The target is the hydrogenase-1 expression protein HyaE from Rhodobacterales.

Target sequence: MTHPLVTRLTEEFGFPAFDDRVAFDAWRDRPGVQVAFVPGDAARNLETPDVAVILPELHMTFQRAFVVCVVGDGIERELRNETGVLKTPSLIFFRDGICLGGIARVRDWDDYMARIPRFLAARPAAEAPAVPTPAA

Starting binder sequence: SSEVDILVFIYKVMYQYRIQEEKVKKSKSKEDKINLIKEFIQLAIIALIRLIIKLIENEIKKKLSQ

Predicted structure:
Amino acid sequence: MTHPLVTRLTEEFGFPAFDDRVAFDAWRDRPGVQVAFVPGDAARNLETPDVAVILPELHMTFQRAFVVCVVGDGIERELRNETGVLKTPSLIFFRDGICLGGIARVRDWDDYMARIPRFLAARPAAEAPAVPTPAA
Amino acid sequence: SSEVDILVFIYKVMYQYRIQEEKVKKSKSKEDKINLIKEFIQLAIIALIRLIIKLIENEIKKKLSQ
Repeated sequence: MTHPLVTRLTEEFGFPAFDDRVAFDAWRDRPGVQVAFVPGDAARNLETPDVAVILPELHMTFQRAFVVCVVGDGIERELRNETGVLKTPSLIFFRDGICLGGIARVRDWDDYMARIPRFLAARPAAEAPAVPTPAA
Repeated sequence: SSEVDILVFIYKVMYQYRIQEEKVKKSKSKEDKINLIKEFIQLAIIALIRLIIKLIENEIKKKLSQ
């Protein structure tokens, strides 16, 4: 049973939910920044509703500079293992299909304000820069 | 639904309390701690008023759609 505040993300805010890896990859492999919300087990993880309630606030605060999805149970373990963001609930950041890292567990607002801009400005850490930076 | 709106209220106030609690722990003066507590109380009251207004709007919309 999905928590009502997690369901609200899809029903009220229109964030897609993915329980299929092919569908998730197709959505993620787009230009720009994608944020995957990994709820974990809402019955056992008391922090899941906390992140779910503030995620739309983060989205609005950053003027919708990223797109958001909700990760389903069917792909959650695989995504956690591949990205190294193991604890839930979490926000996993991608740019142009490459994982930039994530923010595990609920954090103070100031922590999100400090960390999210770094993800929005970052280039993928897993690869060398794909495009050489022009000399200034 | 009204039930989801109540949950949103509860979790937003709980999250705001956590923010204020951390600020109080970091503050260096008793006056600053008192002001932070007052700020939280004000934010909680505003959130409650907004919830009440939302619940009233839900009832009005429900009756108008019948």

Every structure and binding outcome described here is a computational prediction, not a measurement.

Round 1 makes the replacements Val8Ala and Met14Lys in the binder's first helix, giving a better predicted binder that becomes the current lead. Ala8 still touches target Arg8 but no longer reaches Val53. Lys14 forms a salt bridge with target Asp50, where methionine had no consistent partner. Elsewhere, binder Lys54 pairs with target Glu12, and binder Lys12 stops packing against target Glu57 while keeping their salt bridge. Either the smaller side chain or the added charge pairs could account for the gain.

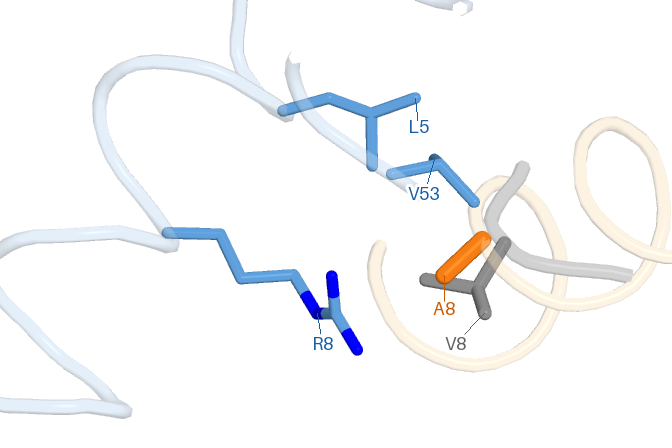
Val8Ala beside target Leu5, Arg8 and Val53, with the old side chain in gray, the new one in orange and target residues in blue. The close-ups each come from a single predicted structure, whose polar contacts are dashed; only those that persist from model to model count as bonds in the text.

In round 2, Val4Ile with Tyr15Val comes out behind in the prediction and is dropped. Ile4 rests against target Arg8 just as valine does. Binder Tyr15 lies against target Ile54, Val106 and Trp109 and hydrogen-bonds to the backbone of Arg107 and Trp109, whereas Val15 reaches only Asp50. Binder Ile19 also loses target Trp109. Valine is probably too short for this largely hydrophobic patch, and new salt bridges elsewhere do not appear to compensate.

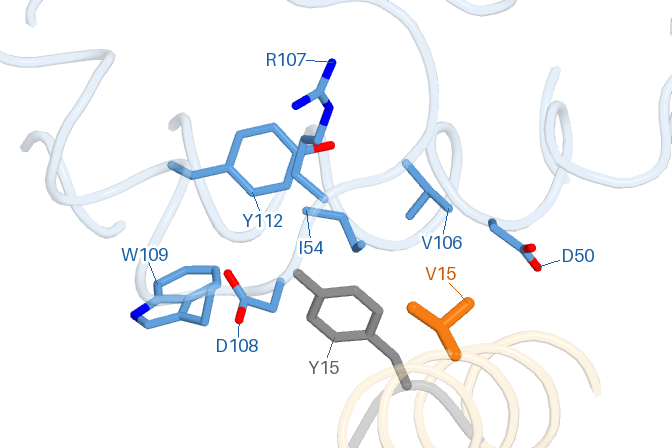
Tyr15Val with target residues including Asp50, Ile54, Val106 and Trp109.

Round 3 combines Tyr11Phe and Lys12Gln; predicted affinity is about the same, and the current lead stays. Phe11 keeps the tyrosine's contacts with target Leu5, Pro49, Asp50 and Val53, suggesting that the ring matters more than the hydroxyl. Gln12 still touches target Val53 but gives up both a salt bridge with Glu57 and a close approach to the like-charged Arg8. The lost attraction and the relieved repulsion may roughly cancel.

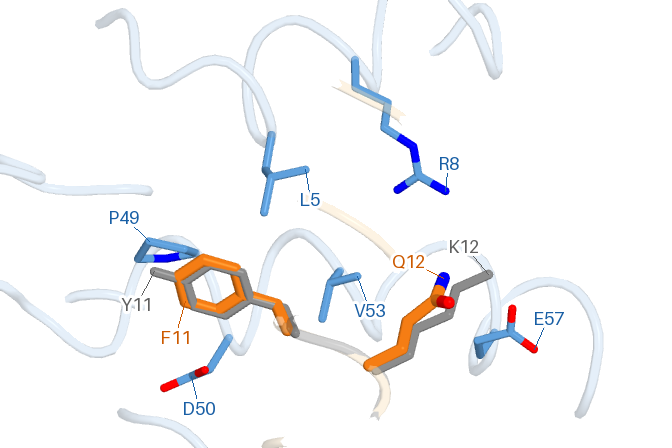
Tyr11Phe and Lys12Gln with target Leu5, Arg8, Pro49, Asp50, Val53 and Glu57.

With Ala8Leu alone in round 4, predicted affinity decreases, so alanine is kept. Leucine touches more of the target, adding Leu5 and Val53 to Arg8. However, binder Val4 loses target Arg8, and binder Lys54 loses its salt bridge with target Glu12. A bulky side chain here may shift the seating of the helix, gaining local contact at the expense of the wider fit.

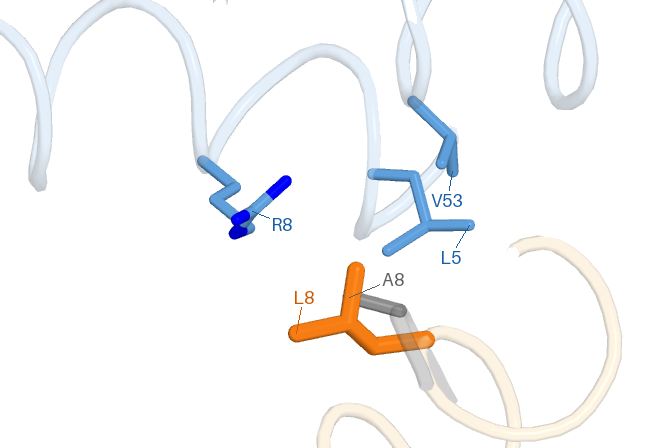
Ala8Leu beside target Leu5, Arg8 and Val53.

Asp5Met and Arg18Tyr, in round 5, yield a much poorer predicted binder that is not retained. Neither new side chain engages the target consistently. Removing binder Asp5 takes a negative charge away from target Glu12, but the salt bridges from binder Arg18 to target Asp108 and from binder Lys54 to target Glu12 both disappear. Lost charge pairing is a plausible cause, though the effects of the two replacements cannot be separated.

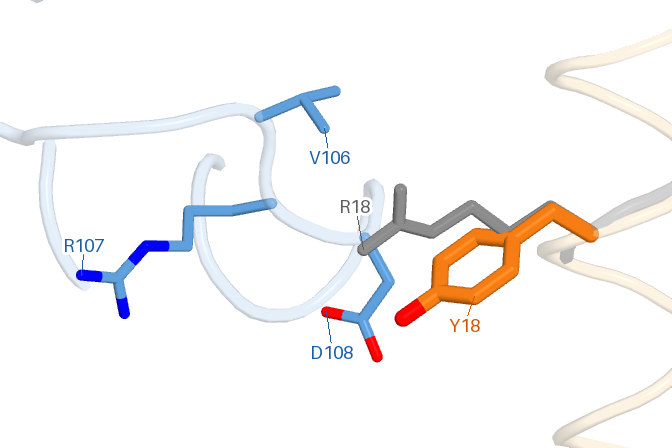
Arg18Tyr near target Val106, Arg107 and Asp108.

Round 6 pairs Asp5Lys with Tyr11Phe and comes out far behind the current lead in the prediction. The binder cannot be placed reliably on the target, so there are no new contacts to explain the result. Because Phe11 is tolerated in round 3, suspicion falls on Lys5, even though lysine might seem a better neighbour for target Glu12 than aspartate. Both replacements are discarded.

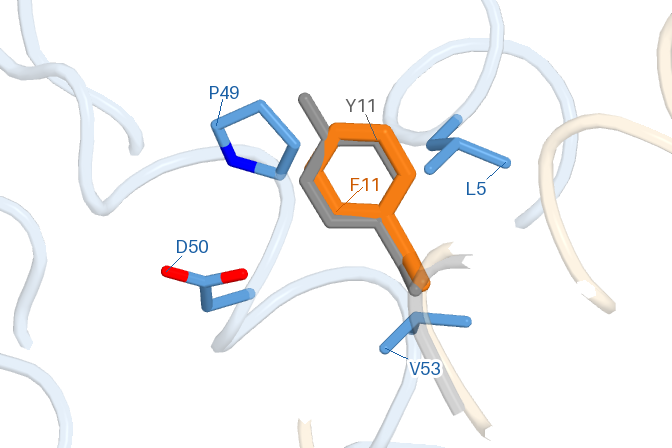
Tyr11Phe with target Leu5, Pro49, Asp50 and Val53.

Round 7 introduces Tyr11Trp and Tyr15Val, and predicted affinity decreases sharply, leaving the current lead in place. Both binder tyrosines normally pack broadly against the target, but this variant has no dependable modelled arrangement. Valine presumably leaves the patch around target Ile54 unfilled, as in round 2, and the larger tryptophan may add crowding near Leu5 and Val53.

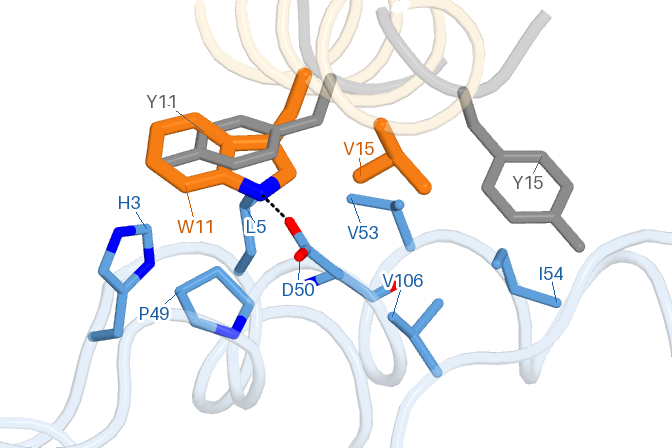
Tyr11Trp and Tyr15Val with target residues including Leu5, Pro49, Val53, Ile54 and Val106.

The round 8 variant, Tyr15Asn with Arg18Asp, is a far poorer predicted binder and is set aside. Its position on the target is too uncertain for contacts to be read. On chemical grounds, Asn15 lacks the broad surface of an aromatic ring, and Asp18 puts a negative charge where arginine had complemented an acidic part of the target.

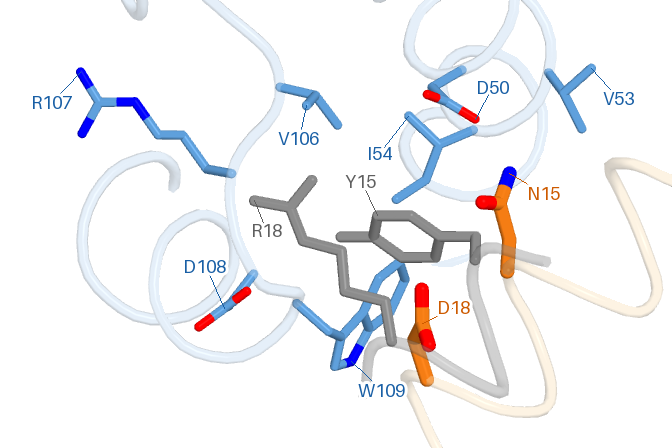
Tyr15Asn and Arg18Asp with target residues including Asp50, Ile54, Asp108 and Trp109.

Lys14Thr, in round 9, leaves predicted affinity essentially unchanged, and the current lead keeps its lysine. Threonine loses the salt bridge to target Asp50, but binder Arg18 takes up that partner and binder Lys23 pairs with target Asp110. Lys14 thus seems dispensable when a neighbouring basic residue can stand in. This hints, without proving it, that Val8Ala contributes to the gain in round 1.

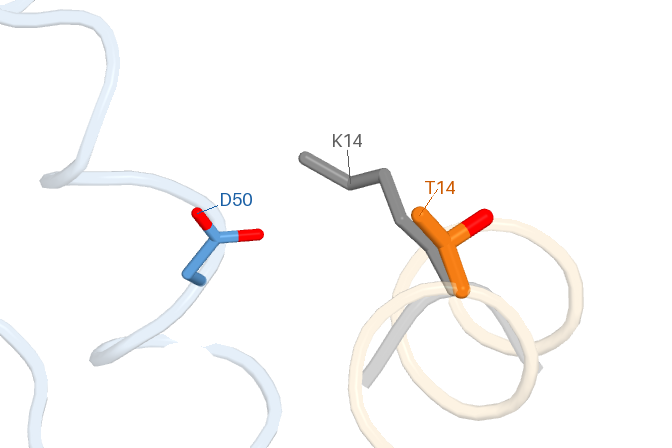
Lys14Thr beside target Asp50.

Round 10 makes the single replacement Lys12Leu, and predicted affinity increases, making this variant the current lead. Lysine forms a salt bridge with target Glu57 but also sits near the positive Arg8. Leucine packs against Glu57 instead, and later models of this design also show it against target Val53. The likely benefit is nonpolar packing without charge repulsion, which here seems worth more than the salt bridge.

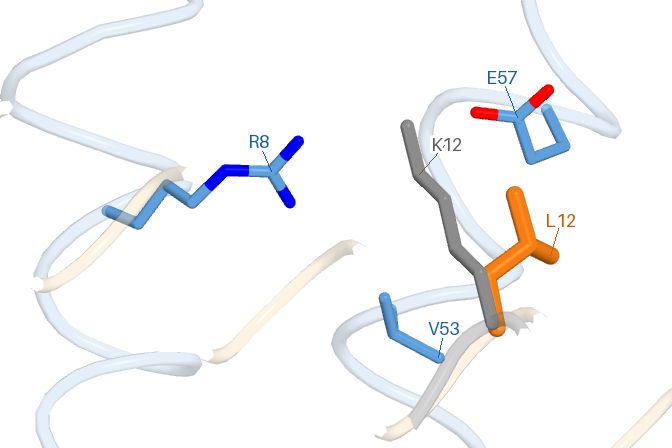
Lys12Leu with target Arg8, Val53 and Glu57.

In round 11, Ile19Asn and Glu22Lys together come out ahead in the prediction, and both enter the current lead. Ile19 lies against Asp108 and Trp109 in a target loop; Asn19 keeps the Asp108 contact and hydrogen-bonds to the Trp109 backbone. Lys22 forms a salt bridge with target Asp108, where glutamate had no lasting contact. Both suit an acidic loop with accessible backbone groups, although their separate contributions are unknown.

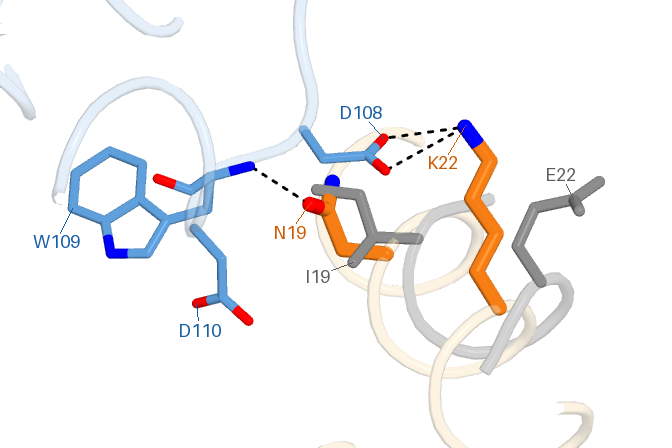
Ile19Asn and Glu22Lys beside target Asp108, Trp109 and Asp110.

Leu7Glu with Tyr15Phe, in round 12, is about level with the current lead in the prediction and is not adopted. Glu7 touches target Leu5 as leucine does. Phe15 loses the hydrogen bonds to the backbone of target Arg107 and Trp109 but still lies against Ile54, Val106 and Trp109. Set beside the valine and asparagine variants, this suggests that ring packing is the main contribution of binder position 15.

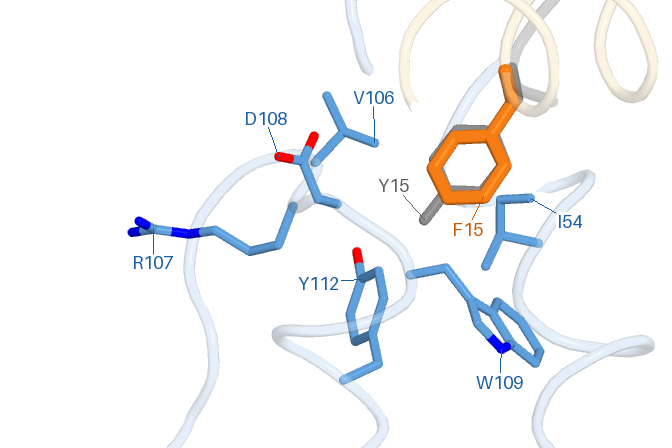
Tyr15Phe with target residues including Ile54, Val106, Arg107 and Trp109.

Round 13 tests Asp5Glu and Leu12Asn, producing a poorer predicted binder that is not carried forward. The longer Glu5 gains packing and a salt bridge with target Arg8, though it remains near the negative Glu12. Binder Asn12 keeps target Val53 but loses Glu57. Giving up leucine's nonpolar surface may outweigh the new charge pair, but a cost from Glu5 cannot be excluded.

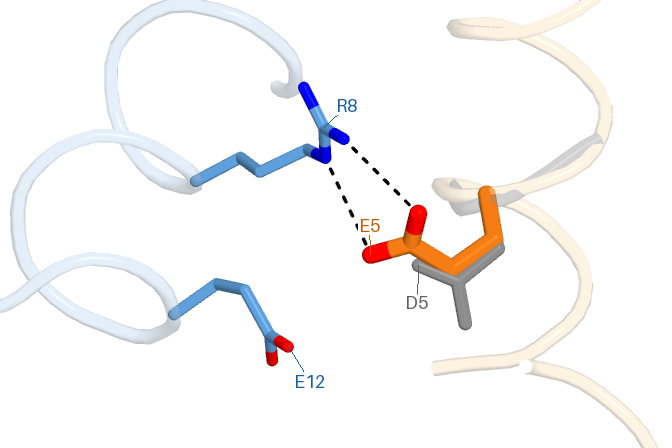
Asp5Glu near target Arg8 and Glu12.

When round 14 applies Val4Trp and Leu12Lys, predicted affinity decreases and the current lead stands. Valine touches only target Arg8, whereas tryptophan adds target Thr7 and Glu11 and a hydrogen bond to Glu12. Binder Lys12 recovers its salt bridge with target Glu57. Since this reverses round 10, the lysine may well explain the decline, and the wider contact of Trp4 is evidently not enough to offset it.

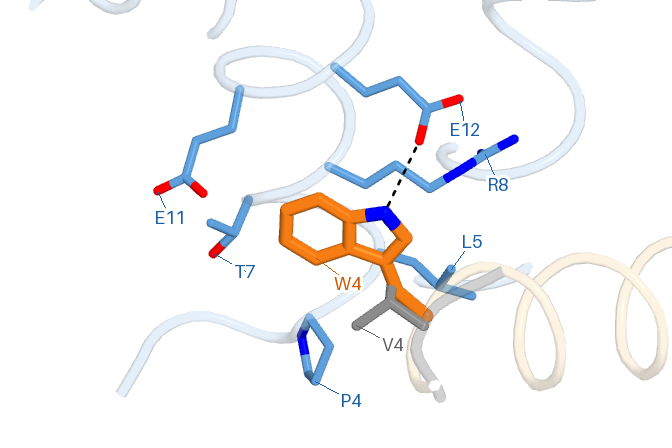
Val4Trp with target residues including Thr7, Arg8, Glu11 and Glu12.

Tyr15Glu and Lys23His put the round 15 variant far behind in the prediction, and neither is kept. Glu15 still touches target Ile54 but loses Val106, Trp109 and the backbone hydrogen bonds, and it brings a negative charge against Asp50. His23 makes a hydrogen bond to target Asp110 in place of a salt bridge. Exchanging the ring for a repelled carboxylate is probably the larger cost, in keeping with the other nonaromatic variants at position 15.

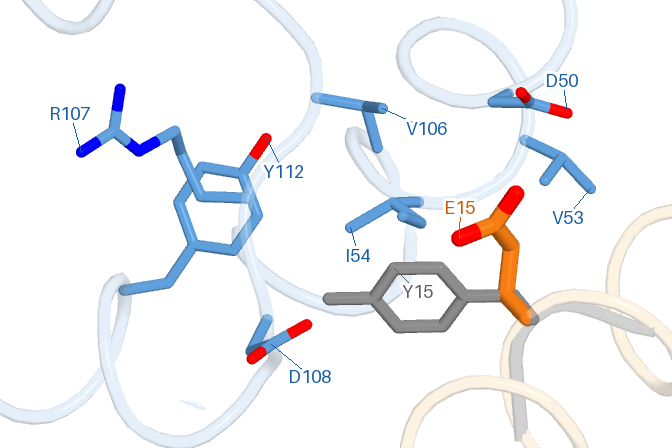
Tyr15Glu with target residues including Asp50, Ile54, Val106 and Arg107.

Round 16 combines Ser2Asn with Tyr15Phe, with no appreciable change in predicted affinity and no change of lead. Neither serine nor asparagine at binder position 2 holds a contact with the target. Phe15 lies against target Ile54, Val106, Asp108 and Trp109 without the tyrosine's hydrogen bonds, again suggesting that the hydroxyl is optional.

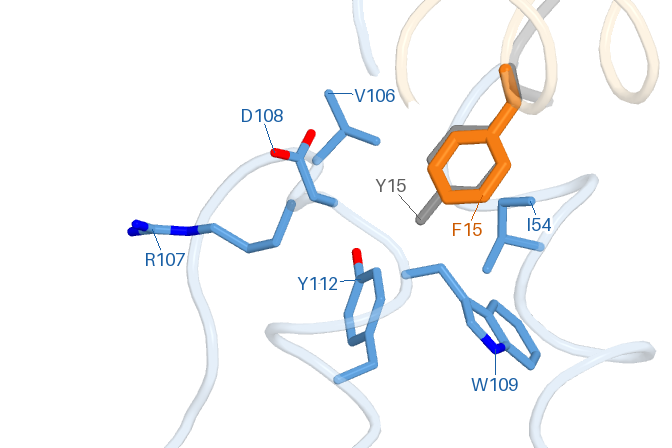
Tyr15Phe beside target Ile54, Val106, Arg107, Asp108, Trp109 and Tyr112.

In round 17, Arg18Met and Arg50Trp give a much poorer predicted binder and are dropped. In the current lead, Arg18 pairs with target Asp50, while Arg50, on the binder's second helix, pairs with target Glu57. Neither hydrophobic replacement finds a stable contact, and binder Leu12 also loses target Glu57. These acidic sites appear to favor basic partners, although the loss cannot be assigned to either arginine alone.

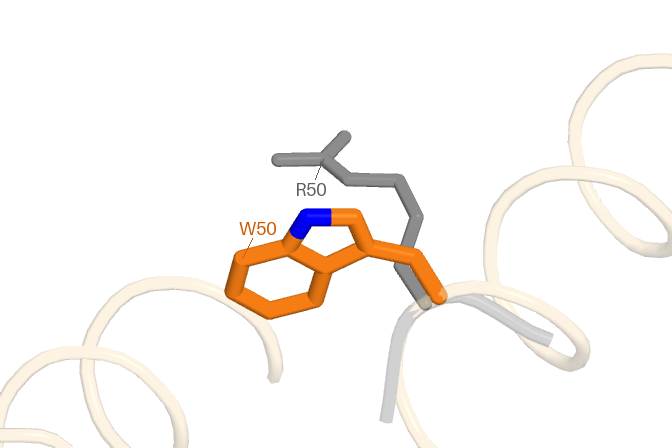
Arg50Trp with the old binder laid onto the new pose and no target residue near enough to be drawn.

Round 18 introduces Lys23Trp and Lys54Asn, and predicted affinity decreases greatly, so both lysines stay. Trp23 touches target Asp110 but cannot form the lysine's salt bridge, and Asn54, on the second helix, loses the pairing with target Glu12. The bridge from binder Arg18 to target Asp50 also disappears. The combined loss of charge pairs across the interface probably underlies the result.

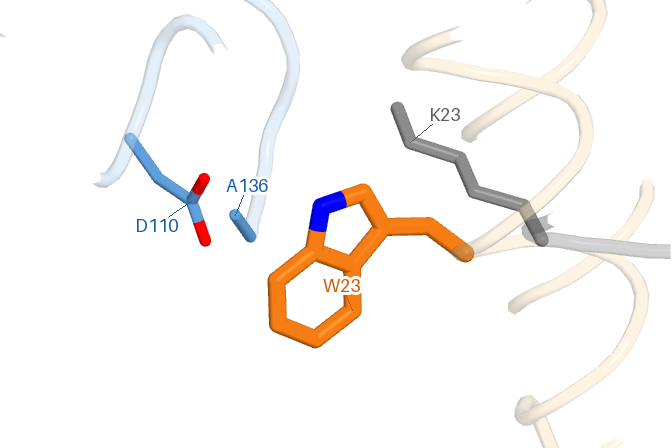
Lys23Trp with target Asp110 and Ala136.

The best design of the series is the lead from round 11, which carries Val8Ala, Lys12Leu, Met14Lys, Ile19Asn and Glu22Lys. It is a far better predicted binder than the starting design, and its interface is modelled with confidence.

Final binder sequence: SSEVDILAFIYLVKYQYRNQEKKVKKSKSKEDKINLIKEFIQLAIIALIRLIIKLIENEIKKKLSQ

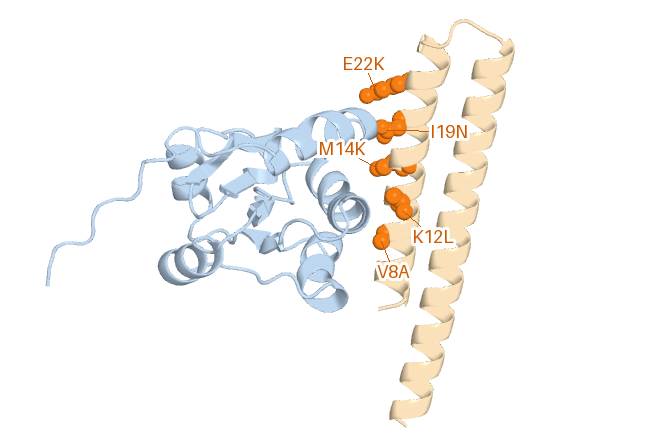
The whole final complex, with the target in pale blue, the binder in pale orange and side chains that differ from the start as orange spheres.

Against this target, the predictions favor a helix with an aromatic and nonpolar centre. Binder position 15 needs a ring against target Ile54, Val106 and Trp109: tyrosine and phenylalanine both serve, while every variant with valine, asparagine or glutamate falls behind. Binder position 11 likewise accepts tyrosine or phenylalanine over target Leu5, Pro49, Asp50 and Val53. Alanine is preferred to bulky leucine at binder position 8, whereas leucine is preferred to lysine at position 12, near target Arg8.

Around this centre, the predictions favor basic side chains facing the target's acidic ones. Binder Arg18 pairs with target Asp50, as does the more dispensable Lys14, while binder Lys22, Lys23, Arg50 and Lys54 pair with target Asp108, Asp110, Glu57 and Glu12, respectively. Binder Asn19 adds a hydrogen bond to the target loop's backbone. Most of this evidence comes from paired replacements, so it supports the pattern more firmly than any single residue. Binder Asp5 is best left alone despite its like-charged neighbour, since every variant altering it fares worse in the prediction. The changes to avoid are removing the ring at position 15, stripping several of the surrounding positive charges at once, and adding bulk merely to make more contacts.